# Mutating a nanobody against a DNA ligase BRCT domain

The target was the BRCT domain of DNA ligase from Vibrio cholerae serotype O1.

Target sequence: AVDSALAGKIVVLTGSFTQLSRNDAKAALQALGAKVTGSVSKNTDIVFAGEAAGSKLAKATELGIQVFDEQALIEFLK

Starting nanobody, numbered sequentially along the chain: QVQLQESGGGLVQAGDSLRLSCAASGRTSSISAMGWFRQAPGKEREFVAGIYTIVGKPHYADFVKGRFTISRDNVKNTVYLQMNSLKPEDTAVYYCAAAVIGGLRGLEEDFDYWGQGTQVTVSS

Co-folded model of the target and the binder:
Amino acid sequence: AVDSALAGKIVVLTGSFTQLSRNDAKAALQALGAKVTGSVSKNTDIVFAGEAAGSKLAKATELGIQVFDEQALIEFLK
Amino acid sequence: QVQLQESGGGLVQAGDSLRLSCAASGRTSSISAMGWFRQAPGKEREFVAGIYTIVGKPHYADFVKGRFTISRDNVKNTVYLQMNSLKPEDTAVYYCAAAVIGGLRGLEEDFDYWGQGTQVTVSS
Repeated sequence: AVDSALAGKIVVLTGSFTQLSRNDAKAALQALGAKVTGSVSKNTDIVFAGEAAGSKLAKATELGIQVFDEQALIEFLK
Repeated sequence: QVQLQESGGGLVQAGDSLRLSCAASGRTSSISAMGWFRQAPGKEREFVAGIYTIVGKPHYADFVKGRFTISRDNVKNTVYLQMNSLKPEDTAVYYCAAAVIGGLRGLEEDFDYWGQGTQVTVSS
């Protein structure tokens, strides 16, 4: 098991990423123990938003869920 | 919706240390990064330091790395700037800033909320 701040977190990826593919990001998050889901809910802990993020970003904001950009995602995965 | 209140500024001598605090209130659950900017008279506001609210890895502007330390108290929603070995050129108004979308590129436009600023004056 990997000890990280993301272990056990429910995470959503949205928008277009330019530096890291979404499949690579998902695999890396899962390796750190995160649960990657397809939709934002009140149980979602974190949203990583690339460019042109749509309704998932809007819902995260409505629900008060923390949002980080792609650069932050890449840093958190190192 | 988010209010930031700086404290800890003042007049000190070169070589002294000073600790700035910034308390966040309001809808703080949506804040993903916090940081400090400074503005000296006649100059543009510049990034000093920043930190993410979930993973506490600090980011520093090149000119302050090694002398200043940013830290965060998750329970109090407060960030601190410990400023050591202060120099007269560190004289500025220091602003706390918070970002909804967490990114620490050092750009003013990425930050959504700002404090009113606290004056730091370093005499020789």

All structures and binding outcomes here were computed, not measured.

1. The first mutant combined S32T and L104F. In the binder's CDR1, S32 had hydrogen-bonded to the backbone of target V67 and packed against target F68, while L104, in CDR3, had no lasting contact. Given these mutations, the binder was predicted to bind worse, so the starting sequence remained the working design. No reliable pose emerged, and the loss could not be assigned to either mutation.

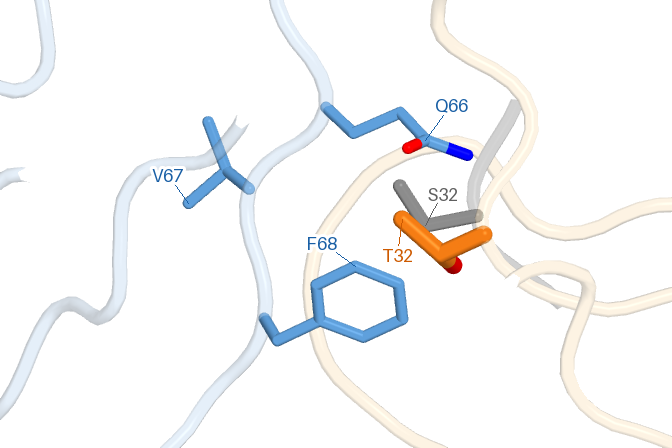
S32T beside target Q66, V67 and F68, with the old side chain gray, the new one orange and target residues blue. Each close-up shows one of several predicted models, with close polar atoms joined by dashes; the discussion ignores those that don't recur across predictions.

2. Y52S replaced a CDR2 tyrosine that lay against target F68, A72 and F76. Against the working design, this mutant lost heavily on predicted affinity. Its placement was uncertain, but serine was probably too small to cover that nonpolar patch.

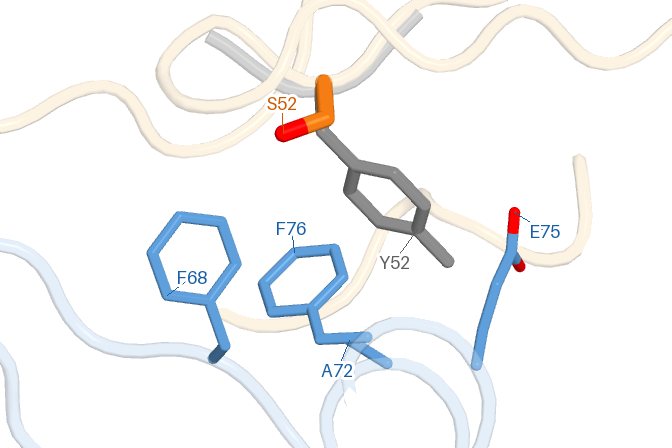
Y52S, laid onto the earlier design's pose, with target F68, A72, E75 and F76.

3. V100T and G102P both altered CDR3. V100 had only grazed target V67, whereas G102 made backbone-to-backbone hydrogen bonds with target V67 and D69. The prediction flagged a large affinity loss and gave no dependable pose. Proline lacks a backbone NH to donate, making it the likelier culprit, though this pair could not establish that.

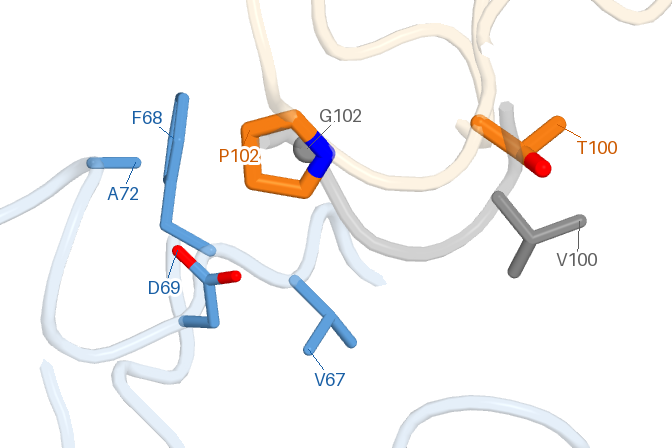
G102P and V100T with target V67, F68, D69 and A72.

4. S32G removed the side chain that bonded to target V67 and rested on F68. The mutant's modelled binding was weaker than the working design's. Glycine merely brushed target Q66 and F68, suggesting that serine's hydrogen bond and snug fit had been useful.

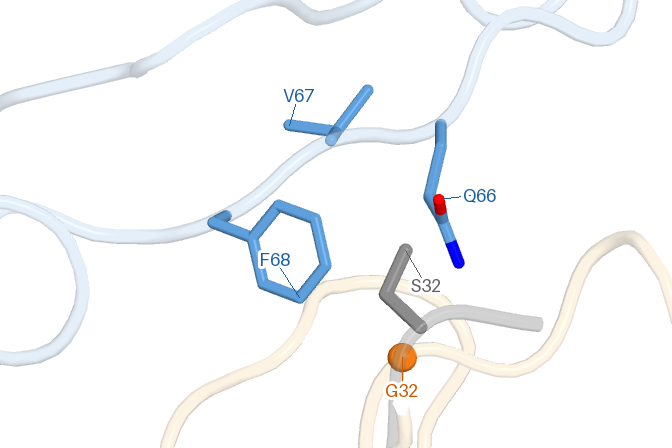
S32G with target Q66, V67 and F68.

5. G102V came with F111Y, changing the glycine paired with target V67 and D69 and a CDR3 phenylalanine with no persistent contact. The predicted interaction lost much of its strength, and the binder had no clear placement. A branched valine may have crowded the closely paired backbones, although F111Y could also have contributed.

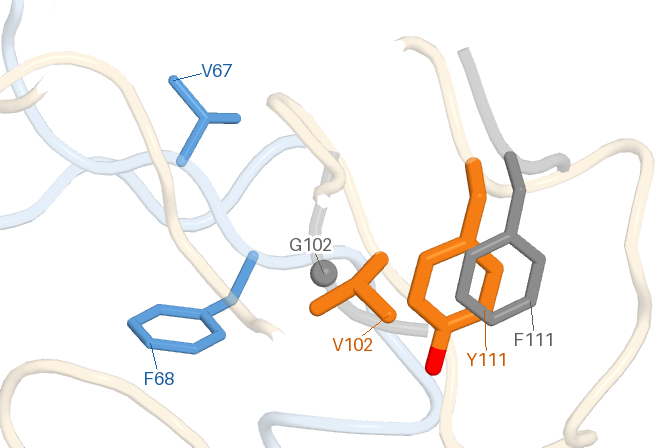
G102V and F111Y with target V67 and F68.

6. S32D put a carboxylate where serine had met the backbone of target V67 and the ring of F68. Judged against the working design, it conferred greatly diminished predicted binding. No trustworthy pose resulted. Aspartate normally cannot donate a side-chain hydrogen bond, and burying its charge there was probably costly.

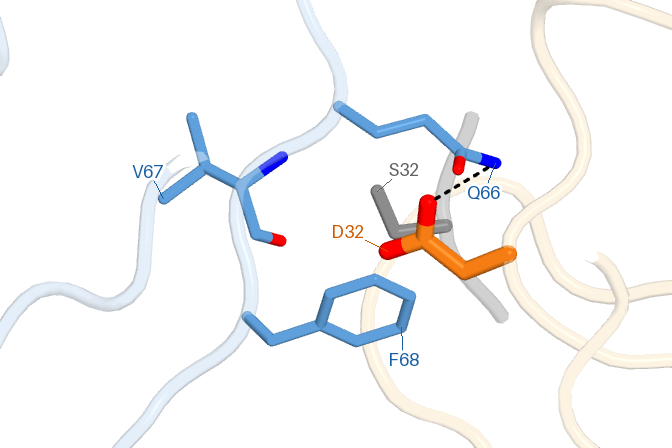
S32D with target Q66, V67 and F68.

7. V100L and D110E each lengthened a CDR3 side chain. V100 had scarcely reached target V67, and D110 had no regular contact. With these mutations the binder was expected to bind better, and it became the working design. Neither new residue touched more than before, but binder Y52 now packed on target E75, and binder R105 formed a salt bridge with target D69. The effect was perhaps indirect, through the loop's shape, and neither mutation could be credited alone.

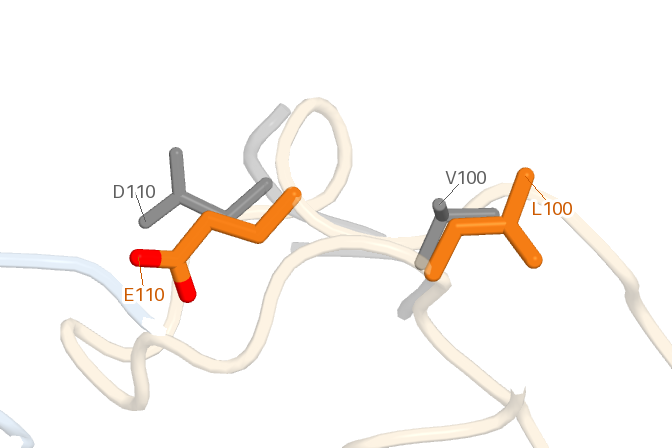
V100L and D110E, with no target residue close enough to be drawn.

8. K57H changed a CDR2 lysine that, in the working design, lightly touched target E75 and K78. The mutant lost on computed affinity. Histidine made similarly faint contact with target E75 and F76, so the contacts explained little. Giving up a positive charge near the glutamate may have mattered.

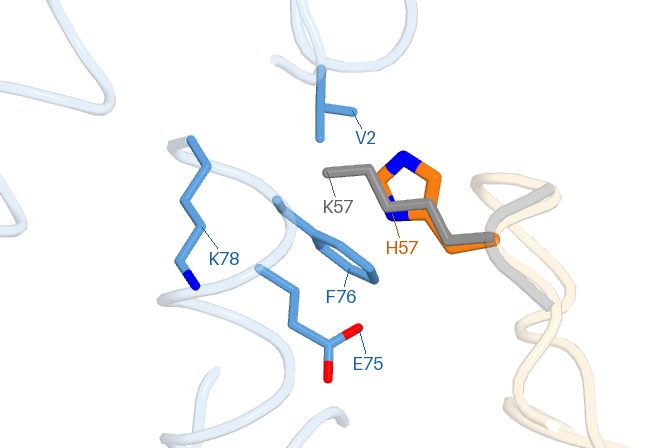
K57H with target V2, E75, F76 and K78.

9. G102P was tried alone, at the glycine bonded to the backbone of target V67 and D69. It was flagged for a large loss of predicted affinity, with no credible pose. Proline was thus sufficient for such a loss, probably because its ring removed the NH and constrained the loop.

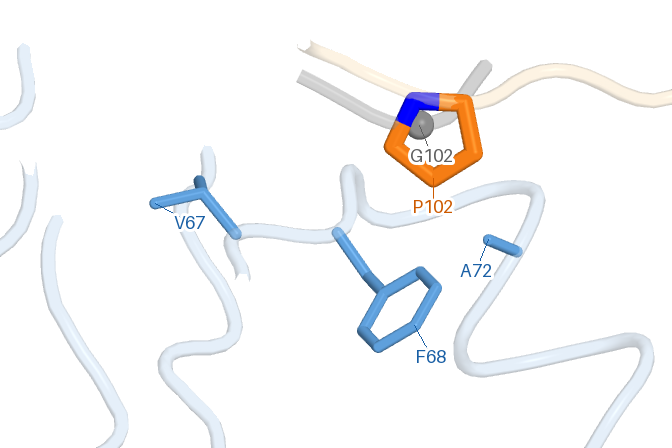
G102P with target V67, F68 and A72.

10. G102A added just a methyl group to that same partner of target V67 and D69. Binding was modelled as weaker than in the working design. Alanine kept the backbone hydrogen bonds and even packed on target F68, so lost contacts were not the explanation. The loop may have needed a backbone shape that glycine adopts most easily.

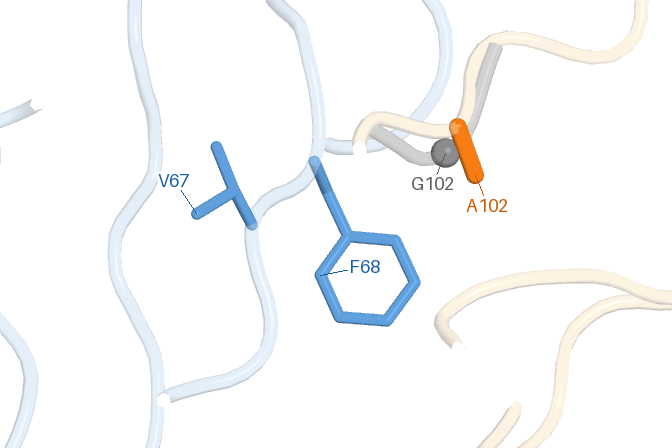
G102A with target V67 and F68.

11. S32A was paired with I54E. S32 had engaged target V67 and F68, and I54, in CDR2, had packed on target F68 and F76. The computed interaction lost strength against the working design. A32 still touched F68 but lost the hydrogen bond. E54 formed a salt bridge with target K9 and packed on target I46, Q66, F68 and F76, while binder V55 reached target A5. These gains were apparently outweighed by the missing hydroxyl, the charge in a greasy pocket, or both.

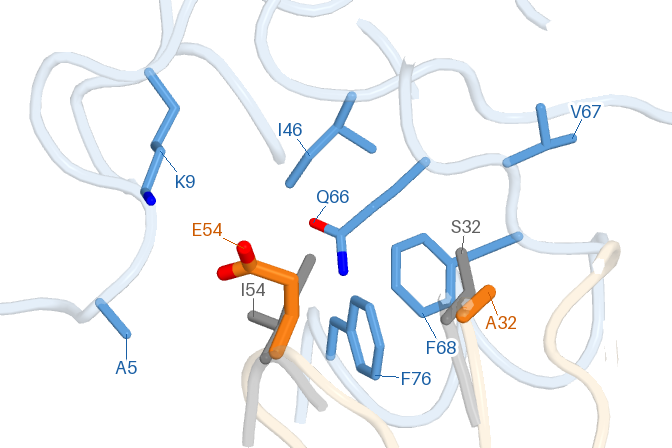
I54E and S32A with target A5, K9, I46, Q66, V67, F68 and F76.

12. Y52F removed only the hydroxyl from the tyrosine lying on target F68, A72, E75 and F76. Relative to the working design, it sharply diminished predicted binding. No convincing pose was found. A ring alone seemed insufficient, perhaps because the hydroxyl offered a polar partner to nearby E75.

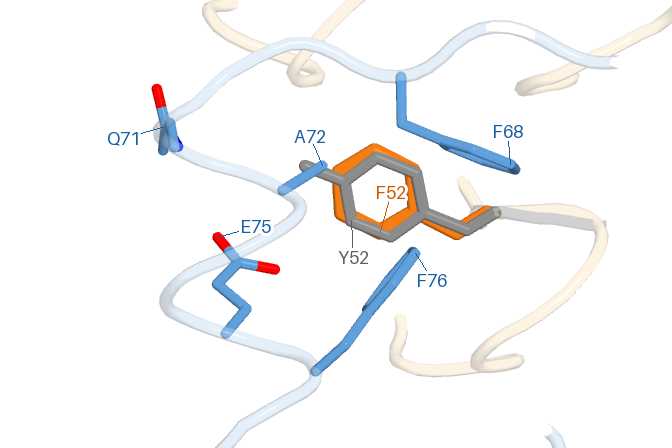
Y52F, laid onto the earlier design's pose, with target F68, Q71, A72, E75 and F76.

13. G102F and R105T altered the glycine paired with target V67 and D69 and the arginine salt-bridged to D69. Given both, the binder was predicted to bind far worse. Its pose was unresolved. Bulk at position 102 and the removal of a favorable charge were both plausible causes.

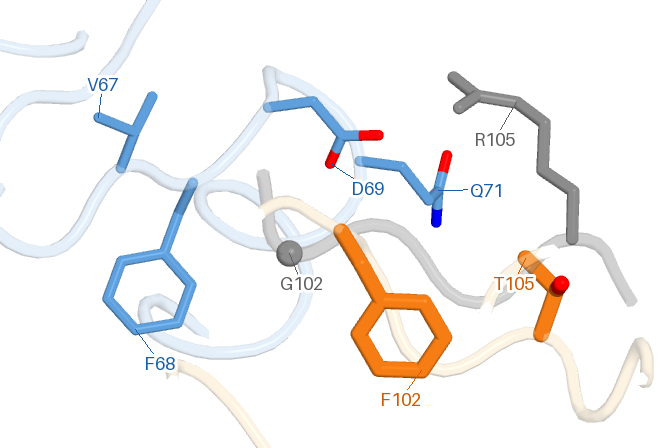
G102F and R105T with target V67, F68, D69 and Q71.

14. I54L moved the branch point of the side chain resting on target F68 and F76. This mutant won on predicted affinity and became the working design. Leucine kept those contacts and added target A5 and I46, while binder V55 gained target V2. Branching farther from the backbone probably let it fill the hydrophobic pocket more fully.

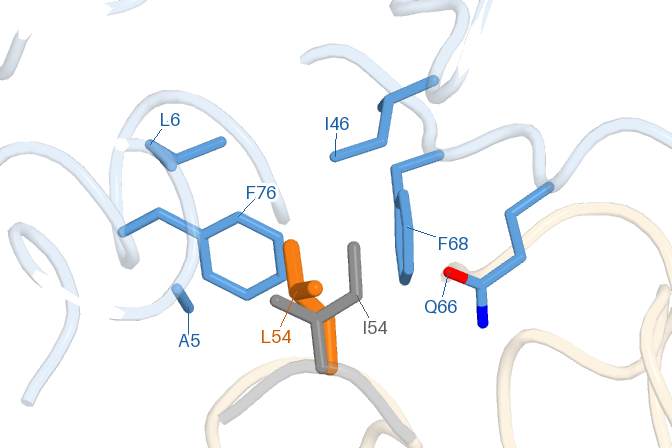
I54L with target A5, L6, I46, Q66, F68 and F76.

15. Y52M substituted a flexible chain for the ring covering target F68, A72 and F76. The prediction flagged a severe affinity loss and settled on no firm pose. Taken with serine and phenylalanine, methionine suggested that the site needed ring and hydroxyl together.

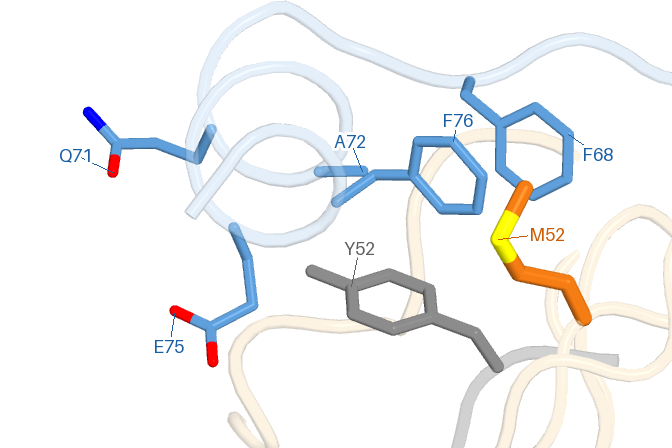
Y52M with target F68, Q71, A72, E75 and F76.

16. I31T came with L54I. The backbone of I31, in CDR1, had hydrogen-bonded to target Q66, and L54 had packed on target A5, I46, F68 and F76. Modelled binding was far weaker than in the working design. T31 kept the backbone bond, but I54 lost target A5 and binder V55 lost target V2. Undoing the leucine probably explained part of the drop, though I31T may have added to it.

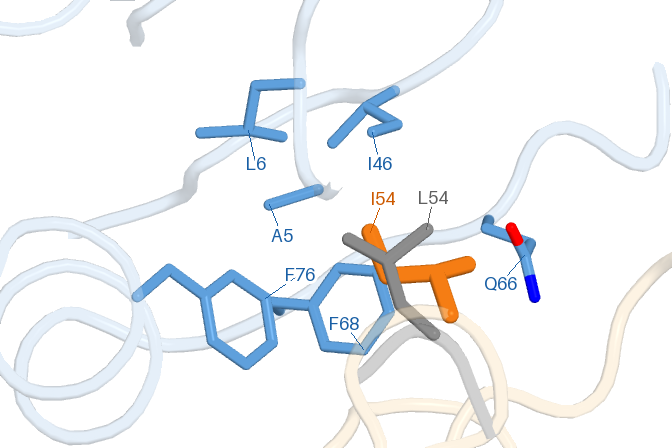
L54I with target A5, L6, I46, Q66, F68 and F76.

17. V55Y and L100P changed a CDR2 valine packed on target V2 and F76 and a CDR3 leucine that just skimmed target V67. The expected interaction lost considerable strength, and no pose could be trusted. Tyrosine may have been too large, or proline may have distorted CDR3.

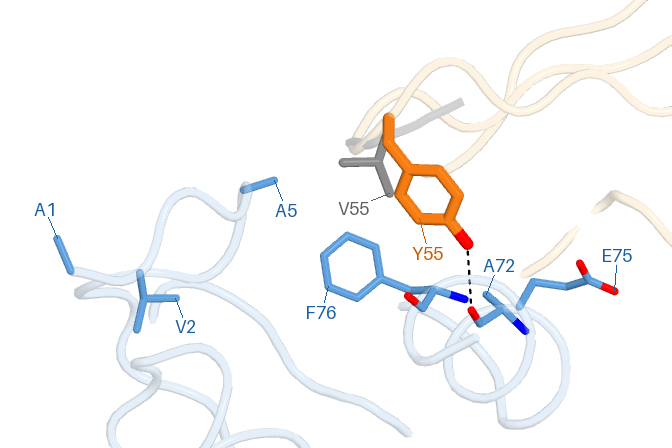
V55Y with target A1, V2, A5, A72, E75 and F76.

18. L104I changed a CDR3 residue that had only glancing contact with target Q71. Judged against the working design, it conferred improved predicted binding and was carried forward. The backbone of I104 now hydrogen-bonded to Q71, binder R105 packed on Q71, and binder Y52 hydrogen-bonded to target E75, although binder I101 lost contact with target L57. Isoleucine's branching near the backbone may have steadied the loop in a better position.

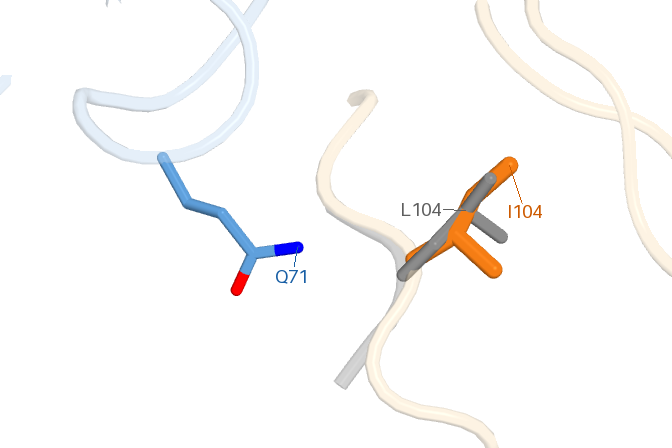
L104I with target Q71.

19. S32K placed a long, charged chain where serine had bonded to target V67 and packed on F68. With it, the binder was predicted to bind far worse, and the working design stood. No well-defined pose was obtained. Lysine probably could not fit a site suited to a small hydroxyl.

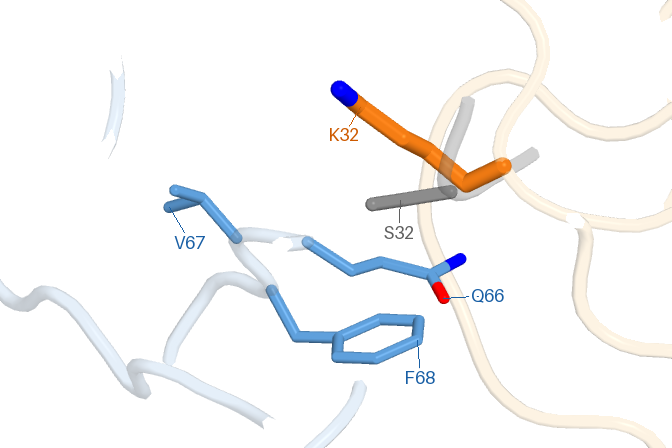
S32K with target Q66, V67 and F68.

The best design overall was mutant 18, carrying I54L, V100L, L104I and D110E. Its modelled interface was confident, and its predicted binding was far better than the starting nanobody's.

Final sequence: QVQLQESGGGLVQAGDSLRLSCAASGRTSSISAMGWFRQAPGKEREFVAGIYTLVGKPHYADFVKGRFTISRDNVKNTVYLQMNSLKPEDTAVYYCAAALIGGIRGLEEEFDYWGQGTQVTVSS

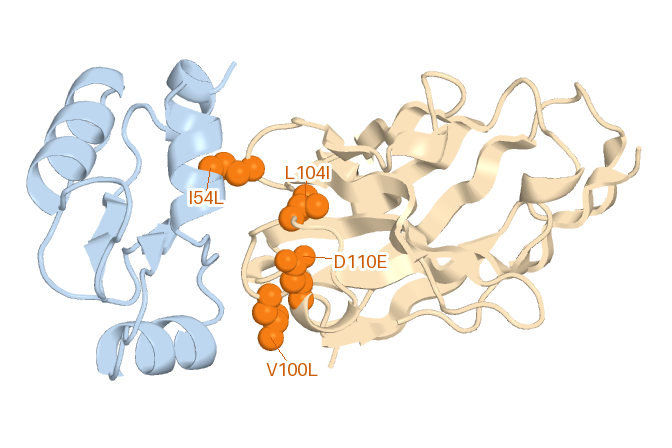
The whole final complex, with the target pale blue, the binder pale orange and side chains that differ from the start as orange spheres.

The predictions favored a binder that paired with the target's Q66–D69 loop and covered the neighboring hydrophobic patch. Along the loop, binder I31 and T53 hydrogen-bonded to target Q66, and binder I101 packed on target V67. The binder did best with serine at 32, bonding to the V67 backbone, and glycine at 102, pairing with V67 and D69.

On the patch, the predictions favored tyrosine at binder position 52, covering target F68, A72 and F76 and bonding to E75. They preferred leucine at 54, reaching target A5 and I46, with binder V55 alongside on target V2 and F76. At the polar rim, binder K57 and H59 met target E75, binder R105 paired with target D69, and isoleucine at 104 brought the binder's backbone to target Q71. L100 and E110 were favored as a pair, despite little direct contact.

The changes to avoid, by these predictions, were any side chain at binder position 102, added charge or a lost hydroxyl at 32, replacement of Y52, and histidine at 57. The predicted gains all came from conservative mutations that left these positions intact.